Nanobody variants against a Micrococcaceae CutC protein

The target is the PF03932 family protein CutC from Micrococcaceae.

Target sequence: MEPSTALEIVATSGRCSRTATAAGADRIEACEALELGGITPGPEVLDDILEHRPALGVHALLRSRPGDFHYEDAELRVMERQARRLARSGVDGLVLGALDAGGAVDLEAVARMAAAGLEVNPELEITMHRAIDASADPVASVTQLLALGIHRVLTSGGRDAAGEGLEVIARMAQAAAGRIQIMAGGGMRAQDIGPARGAGAAAVHFSAKTHYAGTIRVSEQQVRQLRSTLNALTK

Starting nanobody, numbered sequentially along the chain: QWQLVESGGGLVQAGGSLRLSCTASGFAVSDSLSGWYRQTAGNEREWVAFIFIGGRTLYADSVKGRFTISRDNAKNTVYLQMNSLKPEDTAVYYCAARDQYRGRHSWGQGTPVTVSS

Predicted complex (target, then binder):
């Protein structure tokens, strides 16, 4: 019996979260302003998302602004306050990331953001988001993150699309040594799921988006297709 | 069976020092994010310090410069050295640790610390 691979879907509303969960998502990443790559969700939208949790819970994006991942101290203090608020709202995890000027993971910034959430809820899971793909060496970045004991890394293997980064994803999974779960995401297509699992990804991440009335929504059909693809691979 | 057992609490005069110990069984503190929290009656539990798997430490502003978290992997023990104690440090102190990849955590039963004027 092969271990299951988690399906994570991005949601920006309670409607999208309910649609994704009903169609087969195991976990929701909650965010706002997906057109800008996602930022920390506001409290009212987050509360709506949290009313209907999938089996692996709701993990909120902690990202105070779009742009690069080099944060000044004042920006980190904002994100620390956001982390405390997200944790008090009852999220199951935080999704965060920071880089230093040399292109390595900013371990101090990551530790500060994680600690701010963990001080409120010590059961939080911590995921490093795709900031790692902007690092100088994503494989070395996974090794750095072992020192913090985070739970998961979301990565496209340093490429625009995860299907192009499978060799790096495999090396990242080897560097993680079973201590950090690798989640493949970024430009993912359904056909990339099998190869990503073969590279060592324990989860796959999709926006599963469609455009409706000038906004982005979760497509039920796309999530069902992703769920079906995953189910076929575990047989 | 994951267990954490705190010890070292007690009564101490303001300005004094105390060292809390938290010994783990069933798992290795070297593989865990470990921390100390404290709680006074009628209040929410307050974070005090973390020590990460690689040894990086972080402290609440209220204790920076006075408290030091450390660990001894051979003894499977996490410590909190509390110096320059103040009456407002009076609380029950709890040790917590969290498994890196399973998301499980364990709490100790708490060790009371009283700092008298």
């Amino acid at each position: 019996m092969e271990p299951s691979t988690a399906l994570e879907i991005v949601a920006t509303s309670g409607r999208c979260s309910r649609t994704a969960t009903a169609a087969g998502a195991d976990r929701i990443e909650a965010c706002e302003a997906l057109e800008l790559g996602g930022i920390t969700p506001g409290p009212e939208v987050l509360d709506d998302i949290l009313e209907h949790r999938p089996a692996l819970g709701v993990h909120a994006l902690l990202r105070s602004r779009p742009g690069d991942f080099h944060y000044e101290d004042a920006e980190l203090r904002v994100m620390e306050r956001q982390a405390r608020r997200l944790a008090r709202s009852g999220v199951d995890g935080l999704v965060l990331g920071a880089l230093d000027a040399g292109g390595a993971v900013d371990l101090e910034a990551v530790a500060r953001m994680a600690a701010a959430g963990l001080e409120v809820n010590p059961e939080l899971e911590i995921t490093m988001h795709r900031a790692i793909d902007a690092s100088a060496d994503p494989v070395a970045s996974v090794t750095q993150l072992l020192a913090l004991g985070i739970h998961r890394v979301l990565t496209s293997g340093g490429r625009d699309a995860a299907g192009e980064g499978l060799e790096v994803i495999a090396r990242m999974a080897q560097a993680a040594a079973g201590r950090i779960q690798i989640m493949a995401g970024g430009g993912m297509r359904a056909q990339d799921i099998g190869p990503a699992r073969g590279a060592g990804a324990a989860a796959v991440h999709f926006s599963a988006k469609t455009h409706y009335a000038g906004t982005i929504r979760v497509s039920e059909q796309q999530v069902r297709q992703l769920r079906s693809t995953l189910n076929a691979l575990t047989k | 069976q994951w267990q954490l057992v705190e010890s070292g609490g007690g009564l101490v005069q303001a300005g004094g020092s105390l060292r809390l110990s938290c010994t783990a069984s069933g798992f290795a503190v070297s593989d865990s994010l470990s921390g100390w929290y404290r709680q006074t009656a009628g209040n929410e539990r307050e974070w005090v310090a973390f020590i990460f798997i690689g040894g990086r430490t972080l402290y609440a502003d209220s204790v920076k410069g006075r408290f030091t978290i450390s660990r001894d992997n051979a003894k499977n023990t996490v410590y909190l050295q509390m110096n320059s104690l103040k009456p407002e440090d009076t609380a029950v102190y709890y040790c917590a640790a969290r498994d890196q990849y399973r998301g499980r955590h364990s709490w100790g039963q708490g060790t009371p610390v009283t700092v008298s004027s």

All structures and outcomes are computational predictions, evaluated at the binding interface rather than measured.

In trial 1, G54→Y + Y101→V ranks far worse than the start, which remains the working design. In CDR2, Y54 keeps the backbone hydrogen bond to target A147 and adds packing against A147 and L148. However, binder I53 loses its own backbone bond to target A147 and its contact with G149, and binder R56 leaves target L107. V101, in CDR3, still touches target R179. Bulk at position 54 may displace CDR2, although the two mutations cannot be separated.

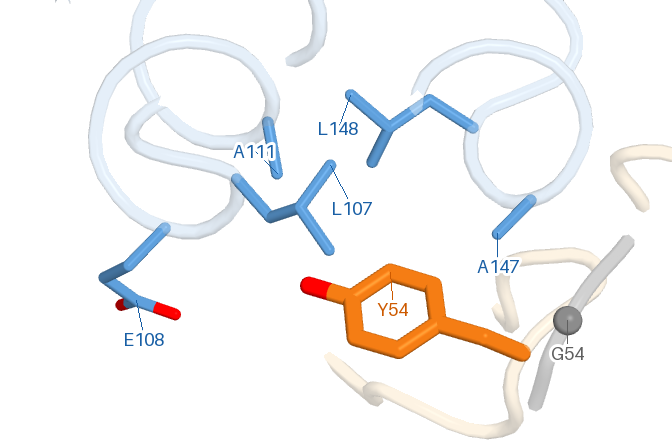
G54→Y near target A147 and L148, with the old side chain gray, the new one orange and target residues blue. In every panel, a dashed line is a polar contact in that particular model; some don't hold up in repeat predictions, and the text doesn't count them.

Trial 2, Q100→Y in CDR3, is predicted to bind more weakly. Tyrosine lies against target G149 and R179 just as glutamine does, so the contacts do not explain the decline.

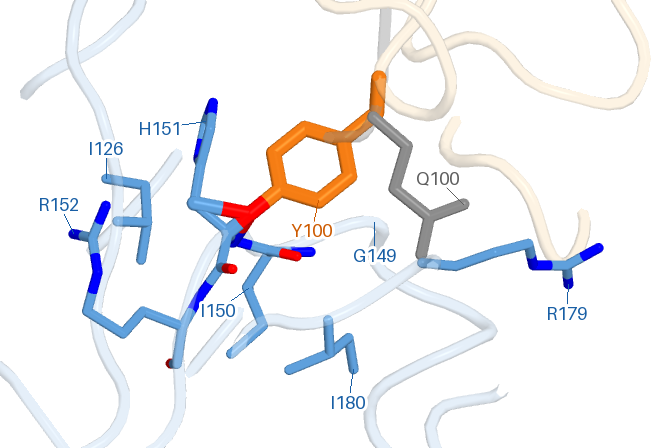
Q100→Y with target G149, H151 and R179.

In trial 3, R102→T ranks better and becomes the working design. Neither residue at this CDR3 position holds a steady contact with the target, suggesting an indirect effect. Binder R45 and R56 gain packing against target P122 and E108, respectively, while binder R98 trades hydrogen bonds to the target backbone at P122 and L124 for one at G149.

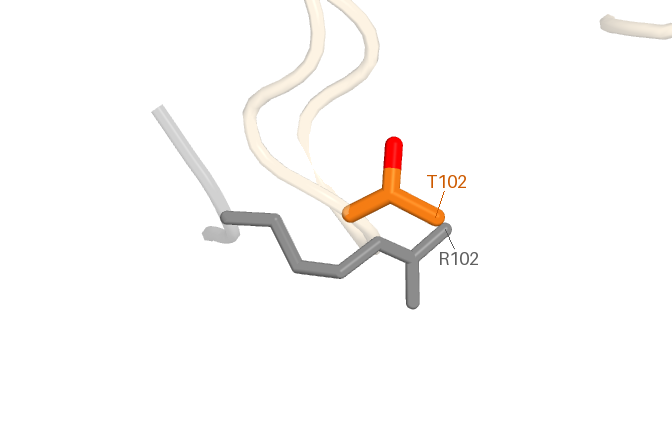
R102→T, with no target residue near enough to draw.

Trial 4, F50→W in CDR2, is far less likely to bind, by the model. Phenylalanine rests against helical target residues A115 and L118, whereas tryptophan keeps L118 but exchanges A115 for P122. The packing just gained by binder R45 and R56 also disappears. The larger ring probably fits poorly against this helix.

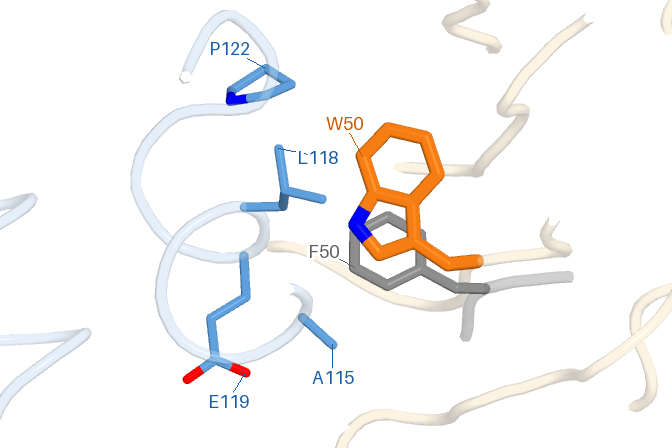
F50→W beside target A115, L118 and P122.

With Q100→D, trial 5 ranks worse. Aspartate forms a salt bridge with target R179 in place of glutamine's packing against G149 and R179, and binder R45 loses target P122. Pairing the charges apparently does not make up for the packing of the longer side chain.

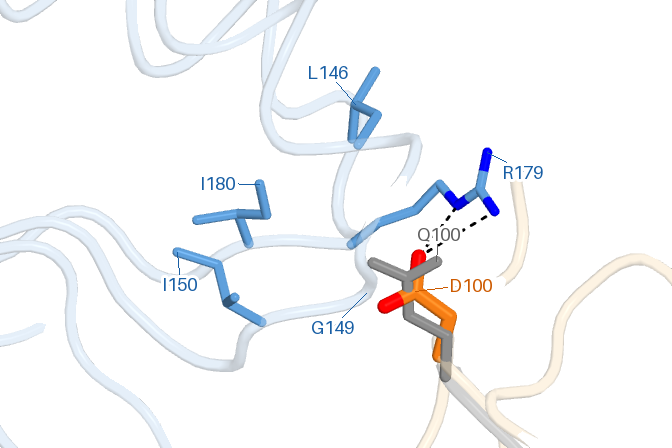
Q100→D near target G149 and R179.

Trial 6 combines L33→F + R98→N and ranks far worse. Beforehand, L33 in CDR1 only grazes target L118, while R98 in CDR3 hydrogen-bonds to target H151 and the G149 backbone. The variant cannot be placed reliably on the target, so its contacts are unknown, and this trial isolates neither mutation.

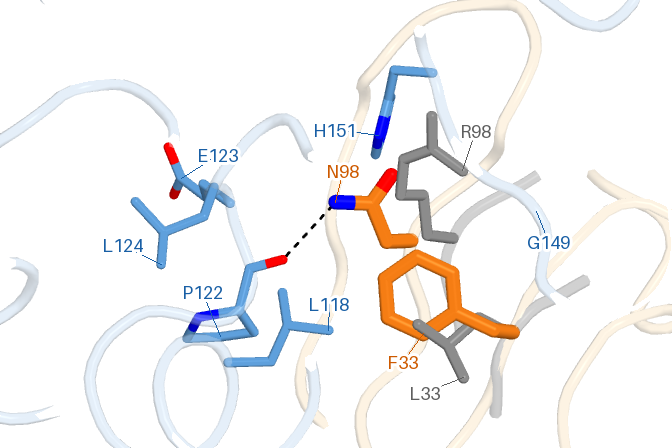
L33→F + R98→N with target L118, G149 and H151.

In trial 7, Q100→M + Y101→V is predicted to bind more weakly. M100 keeps target G149 but leaves R179 for I150 and H151. V101 scarcely reaches target R179, which tyrosine both packs against and hydrogen-bonds to. Binder R45 and R98 also lose their respective contacts with target P122 and G149. A looser hold on R179 is a plausible cause, to which either mutation could contribute.

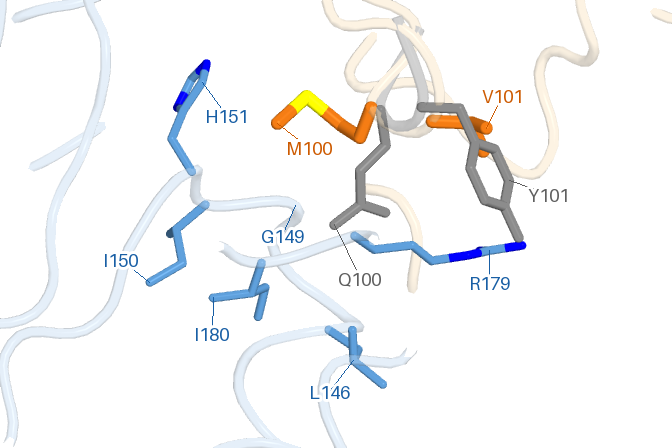
Q100→M + Y101→V near target I150, H151 and R179.

Trial 8, H105→L in CDR3, is more likely to bind, by the model, and is carried forward alongside T102. Histidine hydrogen-bonds to the backbone of target P122 and touches E123, whereas leucine packs against both. Binder R98 regains its bond to target P122 but loses those to G149 and H151. A nonpolar side chain may better suit the proline ring and the aliphatic part of the glutamate.

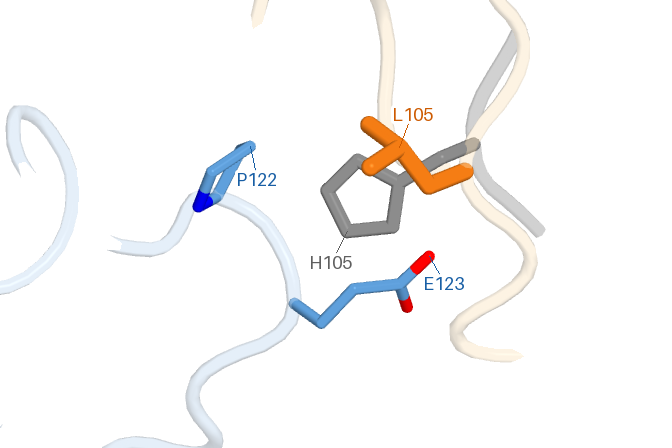
H105→L beside target P122 and E123.

In trial 9, R56→I + G103→Q is predicted to bind more tightly, and both mutations join the working design. In CDR2, I56 gives up arginine's salt bridge with target E108 but packs across L107, E108 and A111. In CDR3, Q103 lies against target H151 and hydrogen-bonds to it, where glycine has no steady contact. Binder R98 also recovers its bond to H151, while binder I53 and Q100 lose target G149. The gain could come from the broader nonpolar contact, the added polar bonds or both.

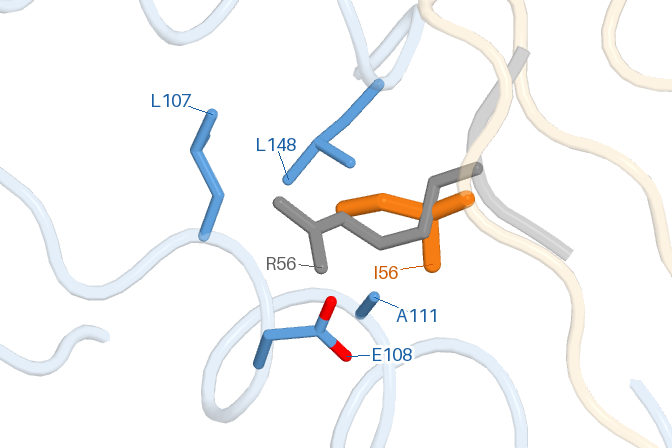
R56→I with target L107, E108 and A111.

Trial 10, Q103→W, ranks about the same, so glutamine stays. Tryptophan loses the hydrogen bond to target H151 but still covers that residue and reaches Q181. The extra packing may offset the missing bond.

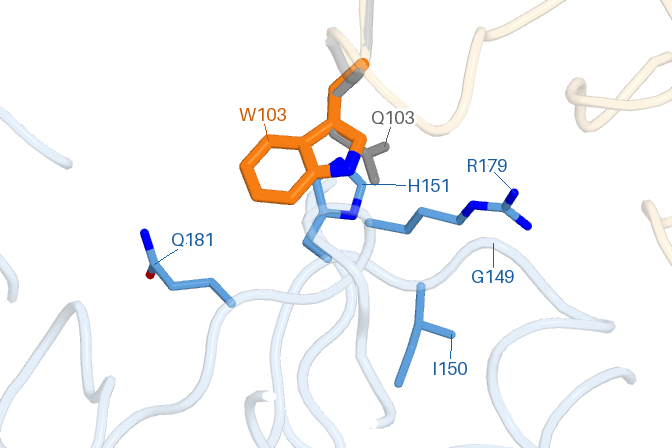
Q103→W near target H151 and Q181.

With F52→L + I56→V, trial 11 is far less likely to bind, by the model. L52 retains target L148 but loses A111, and V56 has no lasting contact in place of isoleucine's with target L107, E108 and A111. Binder L58 also leaves target R112. Shrinking both CDR2 side chains probably leaves this helical surface poorly covered, and gains elsewhere, including a salt bridge from binder D31 to target R179, do not compensate.

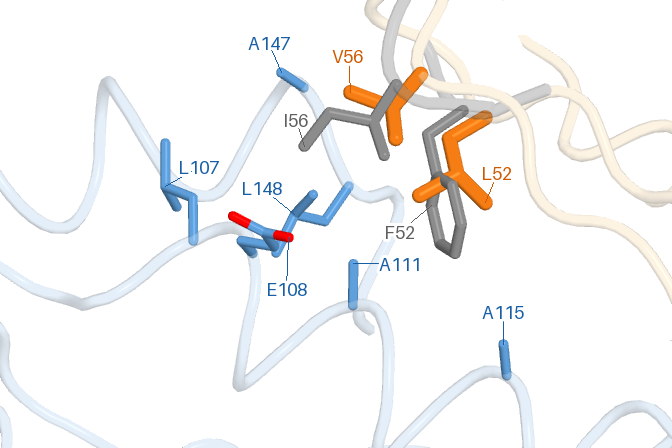
F52→L + I56→V with target L107, E108, A111 and L148.

In trial 12, L33→F leaves the ranking essentially unchanged and is not kept. Phenylalanine meets target L118 more fully than leucine does, but binder R98 exchanges its hydrogen bonds to target P122, L124 and H151 for one to G149, and these effects may cancel. This points to R98→N as the likelier cause of the drop in trial 6, though the working design has since changed.

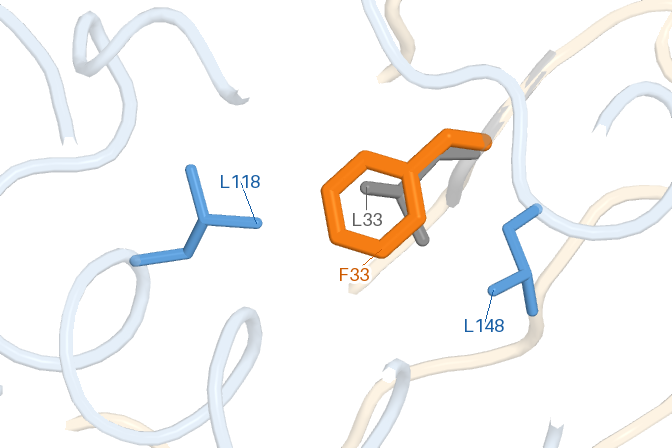
L33→F beside target L118 and L148.

Trial 13, Y101→F, ranks about level with the working design, which keeps its tyrosine. Either ring rests against target R179, suggesting that the hydroxyl adds little here.

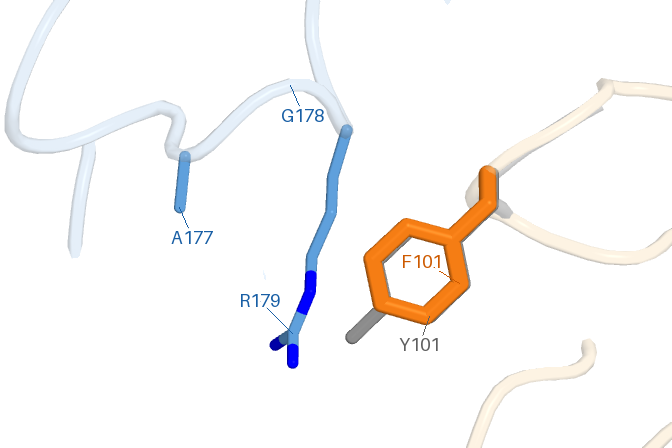
Y101→F near target A177, G178 and R179.

In trial 14, the reversion L105→H is predicted to bind more weakly. Histidine still touches target P122 and E123, but binder I56 loses target E108 and binder R98 loses its hydrogen bond to target H151. The preference for leucine agrees with trial 8, although the local contacts alone do not explain it.

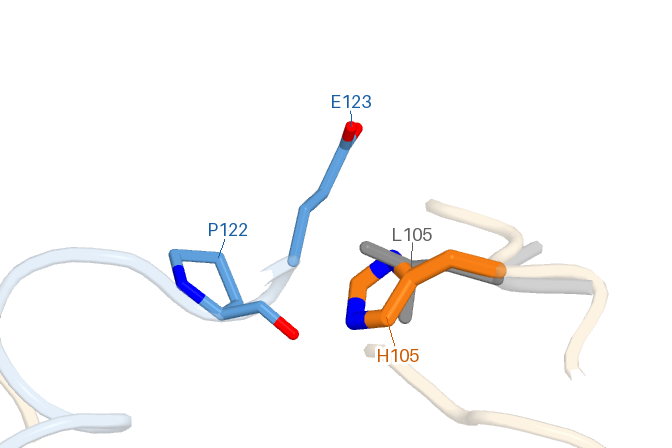
L105→H with target P122 and E123.

Trial 15, R98→I, ranks worse. Arginine hydrogen-bonds to target H151 and the backbone of P122 and L124, and lies against E123, whereas isoleucine only brushes target L118 and P122. The short, nonpolar side chain has neither the reach nor the donors to bridge these loops, which probably accounts for the decline.

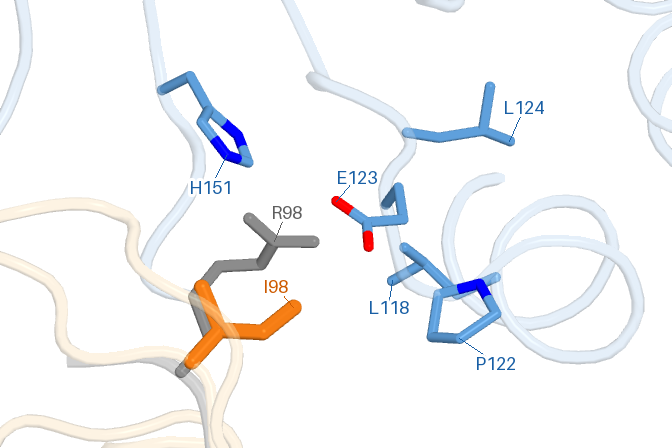
R98→I near target P122, E123, L124 and H151.

The best design is that of trial 9, carrying R56→I + R102→T + G103→Q + H105→L. It ranks far better than the start, and its interface is predicted with confidence.

Final sequence: QWQLVESGGGLVQAGGSLRLSCTASGFAVSDSLSGWYRQTAGNEREWVAFIFIGGITLYADSVKGRFTISRDNAKNTVYLQMNSLKPEDTAVYYCAARDQYTQRLSWGQGTPVTVSS

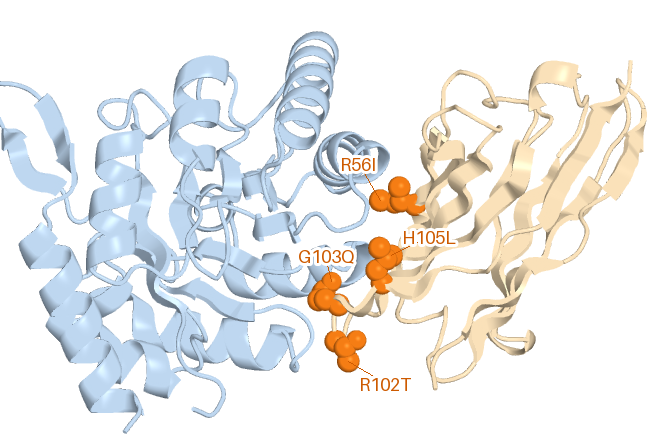
The final complex, with the target pale blue, the binder pale orange and side chains that differ from the start as orange spheres.

Against the target's helices, the predictions favor a closely fitted nonpolar CDR2: binder F50 on target A115 and L118, binder F52 on target A111 and L148, and binder I56 on target L107, E108 and A111. Binder I53 and G54 add backbone hydrogen bonds to target A147. Framework residues Y37, W47 and W107, never varied here, together cover target L118, E119 and P122.

Against the target's loops, the predictions favor a long hydrogen-bond donor at binder R98, and leucine at binder position 105 beside target P122. Target R179 is suited by binder Q100 and an aromatic ring at 101, while target H151 accepts either glutamine or tryptophan at binder position 103. Threonine is preferred to arginine at 102 despite making no steady contact. The predictions disfavor tryptophan at binder position 50, shrinking 52 and 56 together, pairing Y54 with V101, shortening R98, histidine at 105, and tyrosine or aspartate at 100.